A glutamate on a helix of the bacterial antitoxin HicB sat amid the site covered by this antibody Fv, with a tryptophan one turn along and a stretch of strand nearby. Every structure and effect on binding described here came from computation, so each is a plausible estimate and none is a measurement.

Target sequence: MIKYKGYIGHFTFDEKTNLFQGRVANTHDLITFQGKSVKETQQAFQDAIDEHLDWCKKYGKELQKPFSTGY

Starting design: VH: EVQLVESGGGLVQPGGSLKLSCAASGFWFYSFEMNWVRQAPGKGLEWVARIGDLANGSDTYYADSVKDRFTISRDDSKNTAYLQMNNLKTEDTAVYYCARKGQSVGPGLIYWGQGTLVTVSS VL: QTVVTQEPSLTVSPGGTVTLTCGSSTGAITDGHEVNWVQQKPGQAPRGLIGSTSRSTSGTPARFSGSLLGGKAALTLSGVQPEDEAEYYCLLHGSDSAVFGGGTKLTVL

In silico complex, binder last:
């Protein structure tokens, strides 16, 4: 479990692709991320959140704020 | 910052060949599908090809108008996508853009380069 | 060959609301389809806009919102501003292809 700007991410190693596969747990939008290493996967998580926030801000879409509990 | 820079456009005769490059920076290139889109002068956008990310085996797909003449490829070690164009026709004259999908599902092709002009003329 | 159809042109007054549609020759567009919107202003490279399938979190109060409408993808612009004058393309993704519509020229008068 990793955290960034109130978002929570989970990732697991996928032997079929030989990559870490991750998803943001506490938002309604589907946000995924991948990496070849734990370090790259953690950075990809942060990059995914920043890009999503920038997209929402640019088009005035209400930010899908992270859930405060349970996710 | 995500950046995409196309290069390799130019003037070529019908039947000729040209290879375009899309140099990418600011993101983990291997994690993203890459697309080529073209726009003929005064016309709309036409999707040309896409190549999947590493997780999806870098699968390739083409518009019918370019199938068997164009080949999309990628070199993840160089953060670069390519479009090899063979047997060029005058109707292939266009600005060629590379584009990357957004990180979340839904936004589509968010990031675009400035394009590279291909002119196919005798 | 799939053909994606858009209104060739639409006009809206500043502050008004307009809906652009995107239909497929292969049948109704449903929430299982992925449709994206791209904006292009004269002399500029295109840029991505909102995704507009039922999977999007449309219903935000943003001026741009995506939806499904009568078997077509729809992009609704509310509170339209002069800088929204542009050409708008929808892109319908298939499993092994993608097809742009012909584009809608939006005029703000």

Numbering runs sequentially along each chain, with HC and LC marking the binder's heavy and light chains. At the start, CDR-H3 covered that glutamate and tryptophan, target Glu51 and Trp55, while CDR-H1 lay around target Lys36 and Glu40. Each variant was compared with its parent, the best design up to that point.

HC R100K replaced the CDR-H3 arginine that formed a salt bridge with target Glu51. The variant ranked worse and could not be placed reliably on the target. Lysine kept the positive charge, so arginine's longer reach or its forked hydrogen-bonding group probably mattered too.

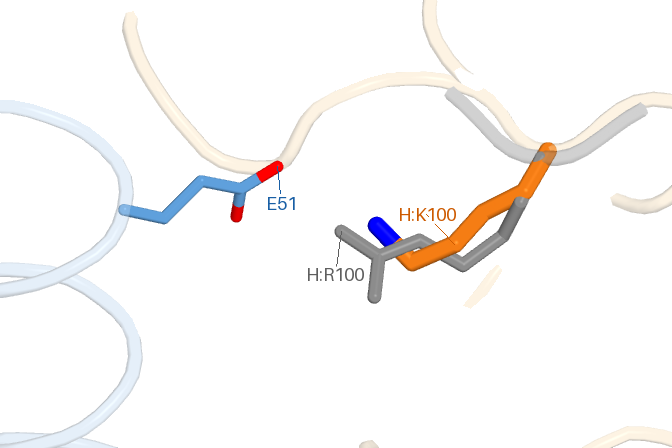
HC R100K beside target Glu51, with the old side chain in gray, the new one in orange and the target in blue. Each close-up shows one of several predicted models, with close polar atoms joined by dashes; some don't hold up in repeat predictions, and the text doesn't count them.

HC S31F enlarged a CDR-H1 serine that only grazed target Gln34. This was predicted to be strongly deleterious, and the binding orientation became uncertain. There may have been no room for a ring so close to the target's strand.

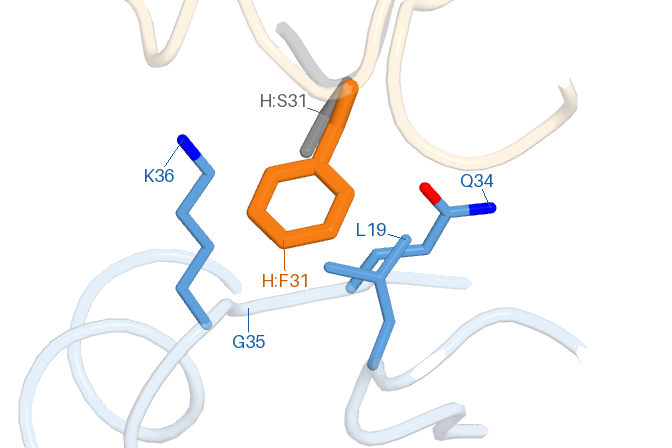
HC S31F, overlaid on the parent's pose, with target Leu19, Gln34, Gly35 and Lys36.

HC W28F changed the CDR-H1 tryptophan lying against Glu40, Gln43 and Ala44 of the target helix. It ranked better and became the parent. Phenylalanine touched the same residues while the binder shifted, suggesting that a smaller ring settled more comfortably over the short alanine side chain.

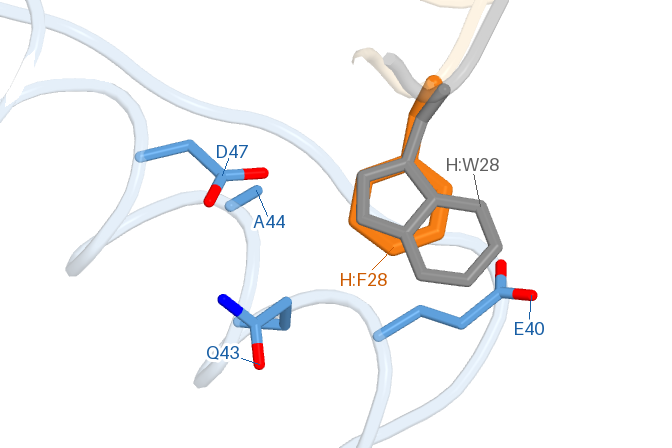
HC W28F against target Glu40, Gln43, Ala44 and Asp47.

HC G102K/LC S58K put lysines at positions that had brushed target Glu51 and Glu62, respectively. The pair ranked worse. HC Lys102 only skimmed target Glu51 and Trp55, LC Lys58 lightly met target His28, and HC Tyr111 lost its hydrogen bond to target Glu51. The added charges formed no salt bridge that might have offset that loss.

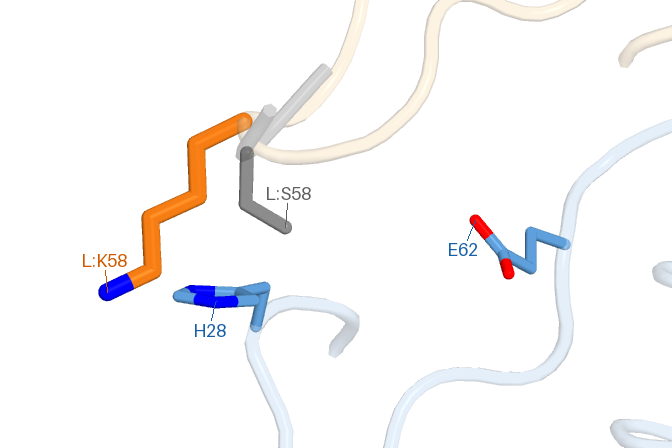
LC S58K with target His28 and Glu62.

LC R55N altered a CDR-L2 arginine that had no lasting contact with the target. The edit was predicted to be neutral and was not kept. Asparagine was equally unengaged, as would suit a position outside the interface.

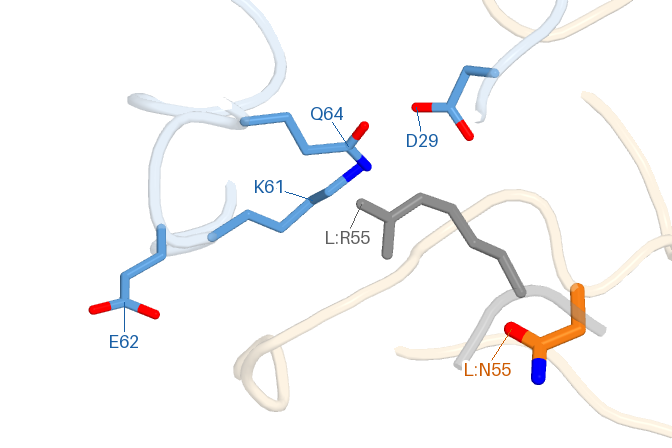
LC R55N with target Asp29, Lys61, Glu62 and Gln64.

HC R100H exchanged the arginine paired with target Glu51 for histidine. The variant ranked far worse, and no dependable complex emerged. Histidine, shorter and mostly uncharged at neutral pH, was probably unable to sustain the salt bridge.

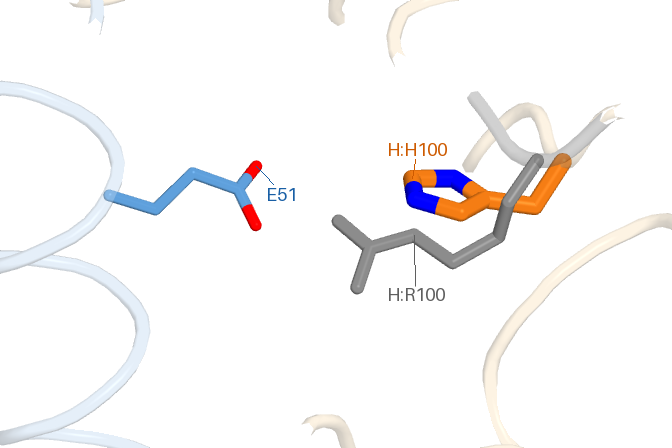
HC R100H, overlaid on the parent's pose, with target Glu51.

HC I110Y replaced a CDR-H3 isoleucine resting on target Trp55. Predicted to be beneficial, the edit was carried forward. Tyrosine kept that contact, lay against target Glu51 and hydrogen-bonded to target Asp54, while HC Pro107 regained its starting contact with target Trp55. A ring tipped with a hydroxyl seemed well matched to this mixed aromatic and acidic surface.

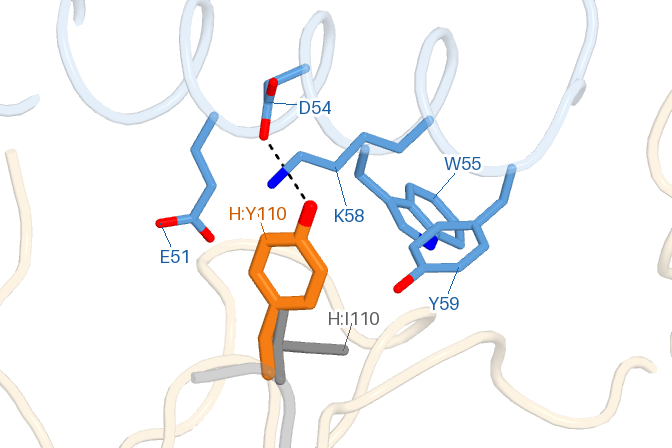
HC I110Y among target Glu51, Asp54, Trp55, Lys58 and Tyr59.

HC Q103Y/LC T57S changed a CDR-H3 glutamine that lay against target Ala48 and Glu51, its backbone bonded to the latter, and a CDR-L2 threonine that grazed target Lys61 and Gln64. The variant ranked better, and both edits entered the parent. HC Tyr103 kept the glutamine's contacts, reached target Phe33 and Asp47, and made a backbone-to-backbone hydrogen bond with target Thr32. HC Ser104 also met target Ile31, whereas LC Ser57 made no persistent contact. Filling the space between strand and helix plausibly helped, though the edits were not separated.

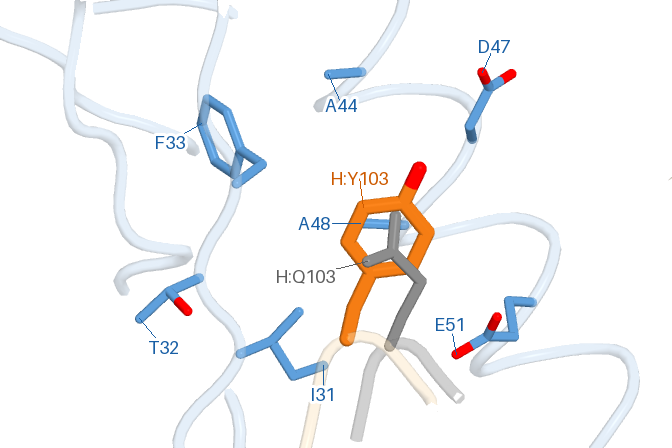
HC Q103Y among target Ile31, Thr32, Phe33, Asp47, Ala48 and Glu51.

HC Y103A removed that ring from its place against target Phe33, Asp47, Ala48 and Glu51. The edit was predicted to be deleterious. Alanine preserved the backbone hydrogen bonds but packed only against target Ala48, and a contact gained between HC Val105 and target Leu30 did not compensate. The tyrosine side chain therefore appeared to contribute in its own right.

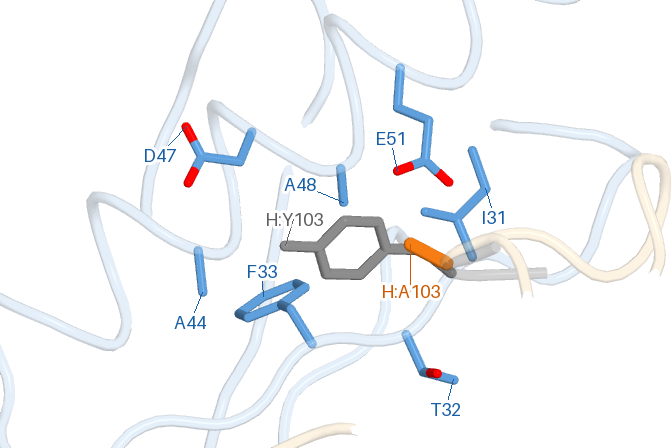
HC Y103A among target Thr32, Phe33, Asp47, Ala48 and Glu51.

HC P107Y/LC R55L replaced the CDR-H3 proline on target Trp55 along with the unengaged CDR-L2 arginine. Together they ranked worse. HC Tyr107 touched target Glu51, His52 and Trp55 and hydrogen-bonded to the histidine, while LC Leu55 stayed unengaged. HC Ser104 and Tyr110 gained hydrogen bonds to the target backbone, but HC Tyr111 lost its bond to target Glu51. That loss, or the loss of proline's rigidity, may have outweighed the gains, although an LC effect could not be excluded.

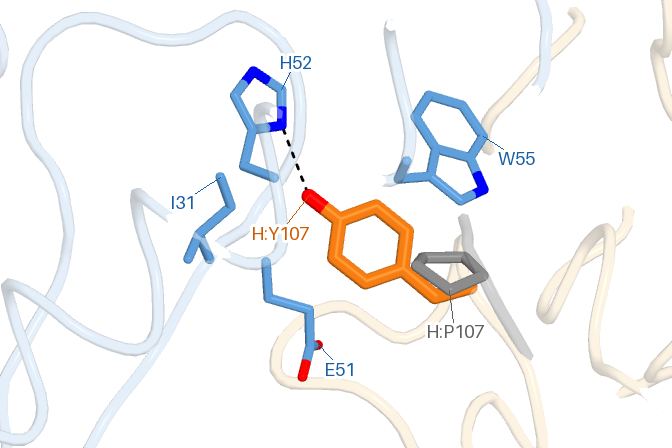
HC P107Y with target Ile31, Glu51, His52 and Trp55.

HC F28I put a branched aliphatic side chain in place of the ring on target Glu40, Gln43 and Ala44. It ranked worse than the parent. Isoleucine missed target Gln43, and nearby HC Tyr30 traded packing against target Leu19 for Glu40. Of the residues tried here, a single flat ring seemed to fit the helix best.

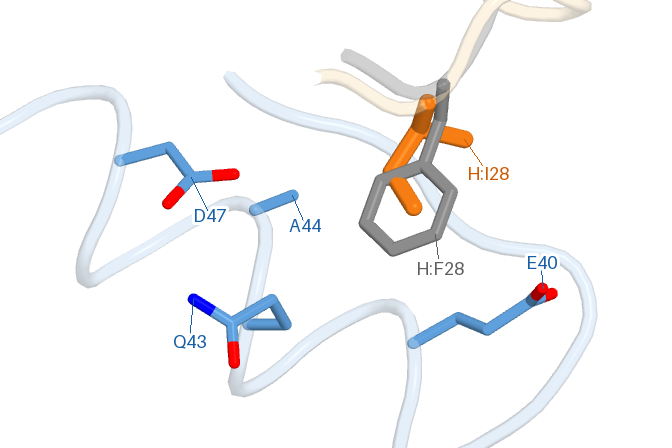
HC F28I against target Glu40, Gln43, Ala44 and Asp47.

HC P107I changed only the proline that leaned on target Trp55. The predicted effect was deleterious. Isoleucine held that contact and HC Val105 engaged target Leu30, but HC Tyr103 lost its backbone bond to target Thr32 and HC Ser104 left target Ile31. Proline's role was probably to shape the loop as well as to touch the target.

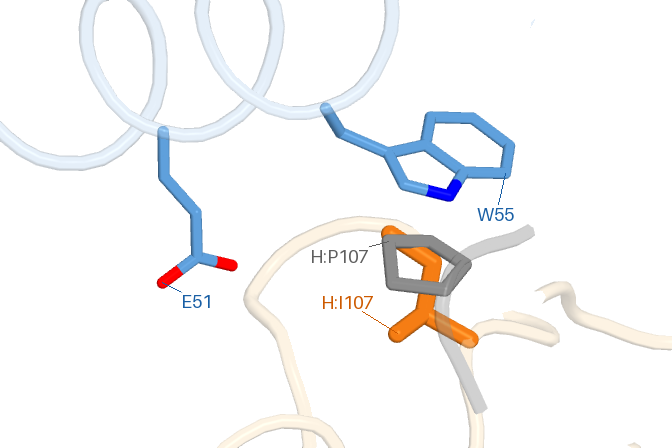
HC P107I beside target Glu51 and Trp55.

HC L54F/Y103K altered the CDR-H2 leucine on target Leu19 and the tyrosine spanning target Phe33 and the helix. This combination ranked far worse. HC Phe54 still met target Leu19, but HC Lys103 made only glancing contacts, without the backbone hydrogen bonds, and HC Tyr111 no longer bonded to target Glu51. Losing the tyrosine was the likelier cause, though the phenylalanine was never tested alone.

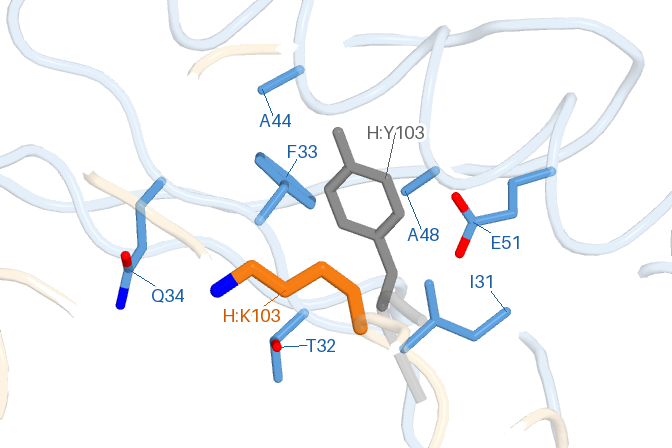
HC Y103K among target Ile31, Thr32, Phe33, Gln34, Ala48 and Glu51.

HC Y103G/Y111D replaced the same tyrosine and another that lay against target Glu51 and hydrogen-bonded to it. The pair was predicted to be strongly deleterious, leaving no trustworthy placement from which to read contacts. Glycine may have loosened the loop, and aspartate may have repelled the glutamate.

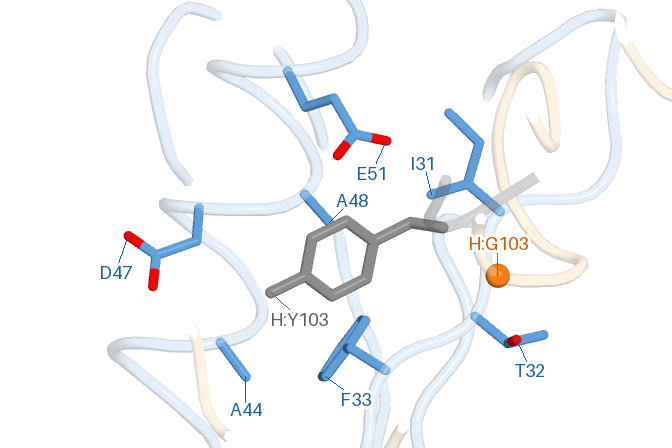
HC Y103G, overlaid on the parent's pose, with target Thr32, Phe33, Asp47, Ala48 and Glu51.

HC S31A took the hydroxyl from the serine that by then rested on target Gln34. The variant ranked about level with the parent, which was retained. Alanine made a backbone hydrogen bond to that glutamine. Set beside the phenylalanine result, this suggested that small size mattered more than the hydroxyl.

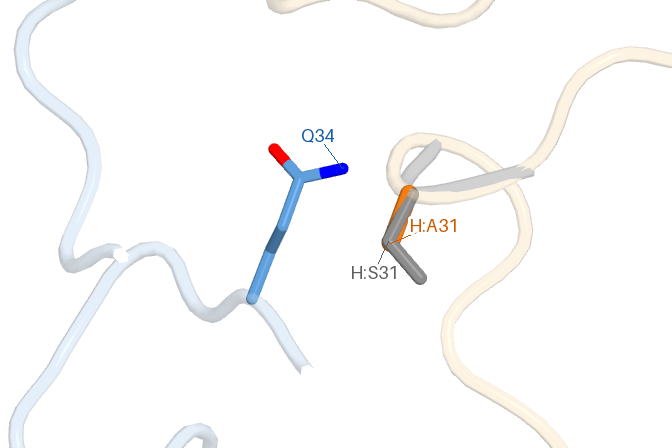
HC S31A beside target Gln34.

HC R100S put a short, neutral side chain where arginine had bridged to target Glu51. It ranked far worse, with the binder's position left in doubt. As with lysine and histidine, the likely cost was arginine's particular fit to the carboxylate.

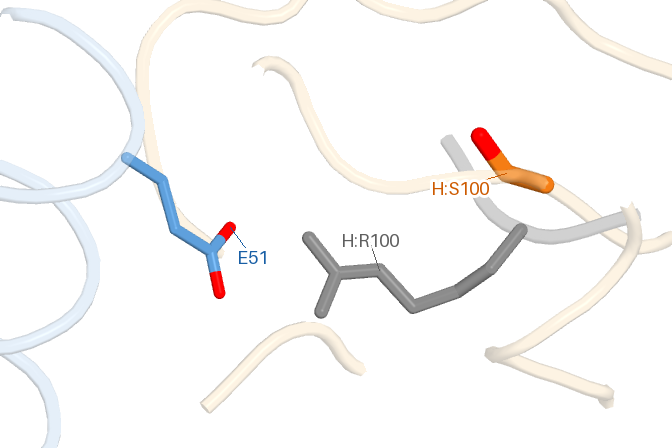
HC R100S beside target Glu51.

The best design overall carried HC W28F/Q103Y/I110Y and LC T57S. It ranked far better than the start, and its interface was predicted with confidence.

Final design: VH: EVQLVESGGGLVQPGGSLKLSCAASGFFFYSFEMNWVRQAPGKGLEWVARIGDLANGSDTYYADSVKDRFTISRDDSKNTAYLQMNNLKTEDTAVYYCARKGYSVGPGLYYWGQGTLVTVSS VL: QTVVTQEPSLTVSPGGTVTLTCGSSTGAITDGHEVNWVQQKPGQAPRGLIGSTSRSSSGTPARFSGSLLGGKAALTLSGVQPEDEAEYYCLLHGSDSAVFGGGTKLTVL

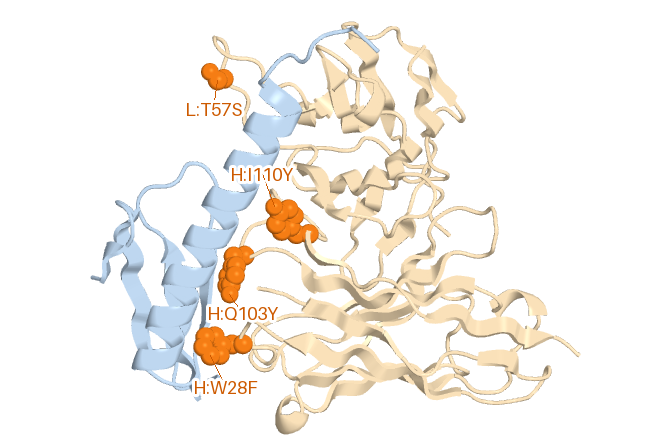
The final complex, with the target in pale blue, the binder in pale orange and the side chains that differ from the start as orange spheres.

The predictions favored a binder organized around target Glu51, with HC Arg100 supplying the salt bridge and HC Tyr111 a hydrogen bond, although the latter was never edited alone. They also favored tyrosine at HC 103, between target Phe33 and the helix, tyrosine at HC 110, against target Asp54 and Trp55, and proline at HC 107. In CDR-H1 they preferred phenylalanine at HC 28 and a small residue at HC 31. HC Tyr30, bonded to target Lys36 and Glu40, and HC Leu54, on target Leu19, supported that side of the interface, but their individual preferences remained open. The LC touched little of the target. The predictions argued against replacing HC Arg100, even with lysine, adding bulk at HC 31, removing the ring at HC 28 or 103, and accepting new CDR-H3 contacts at the expense of existing hydrogen bonds to target Thr32 or Glu51.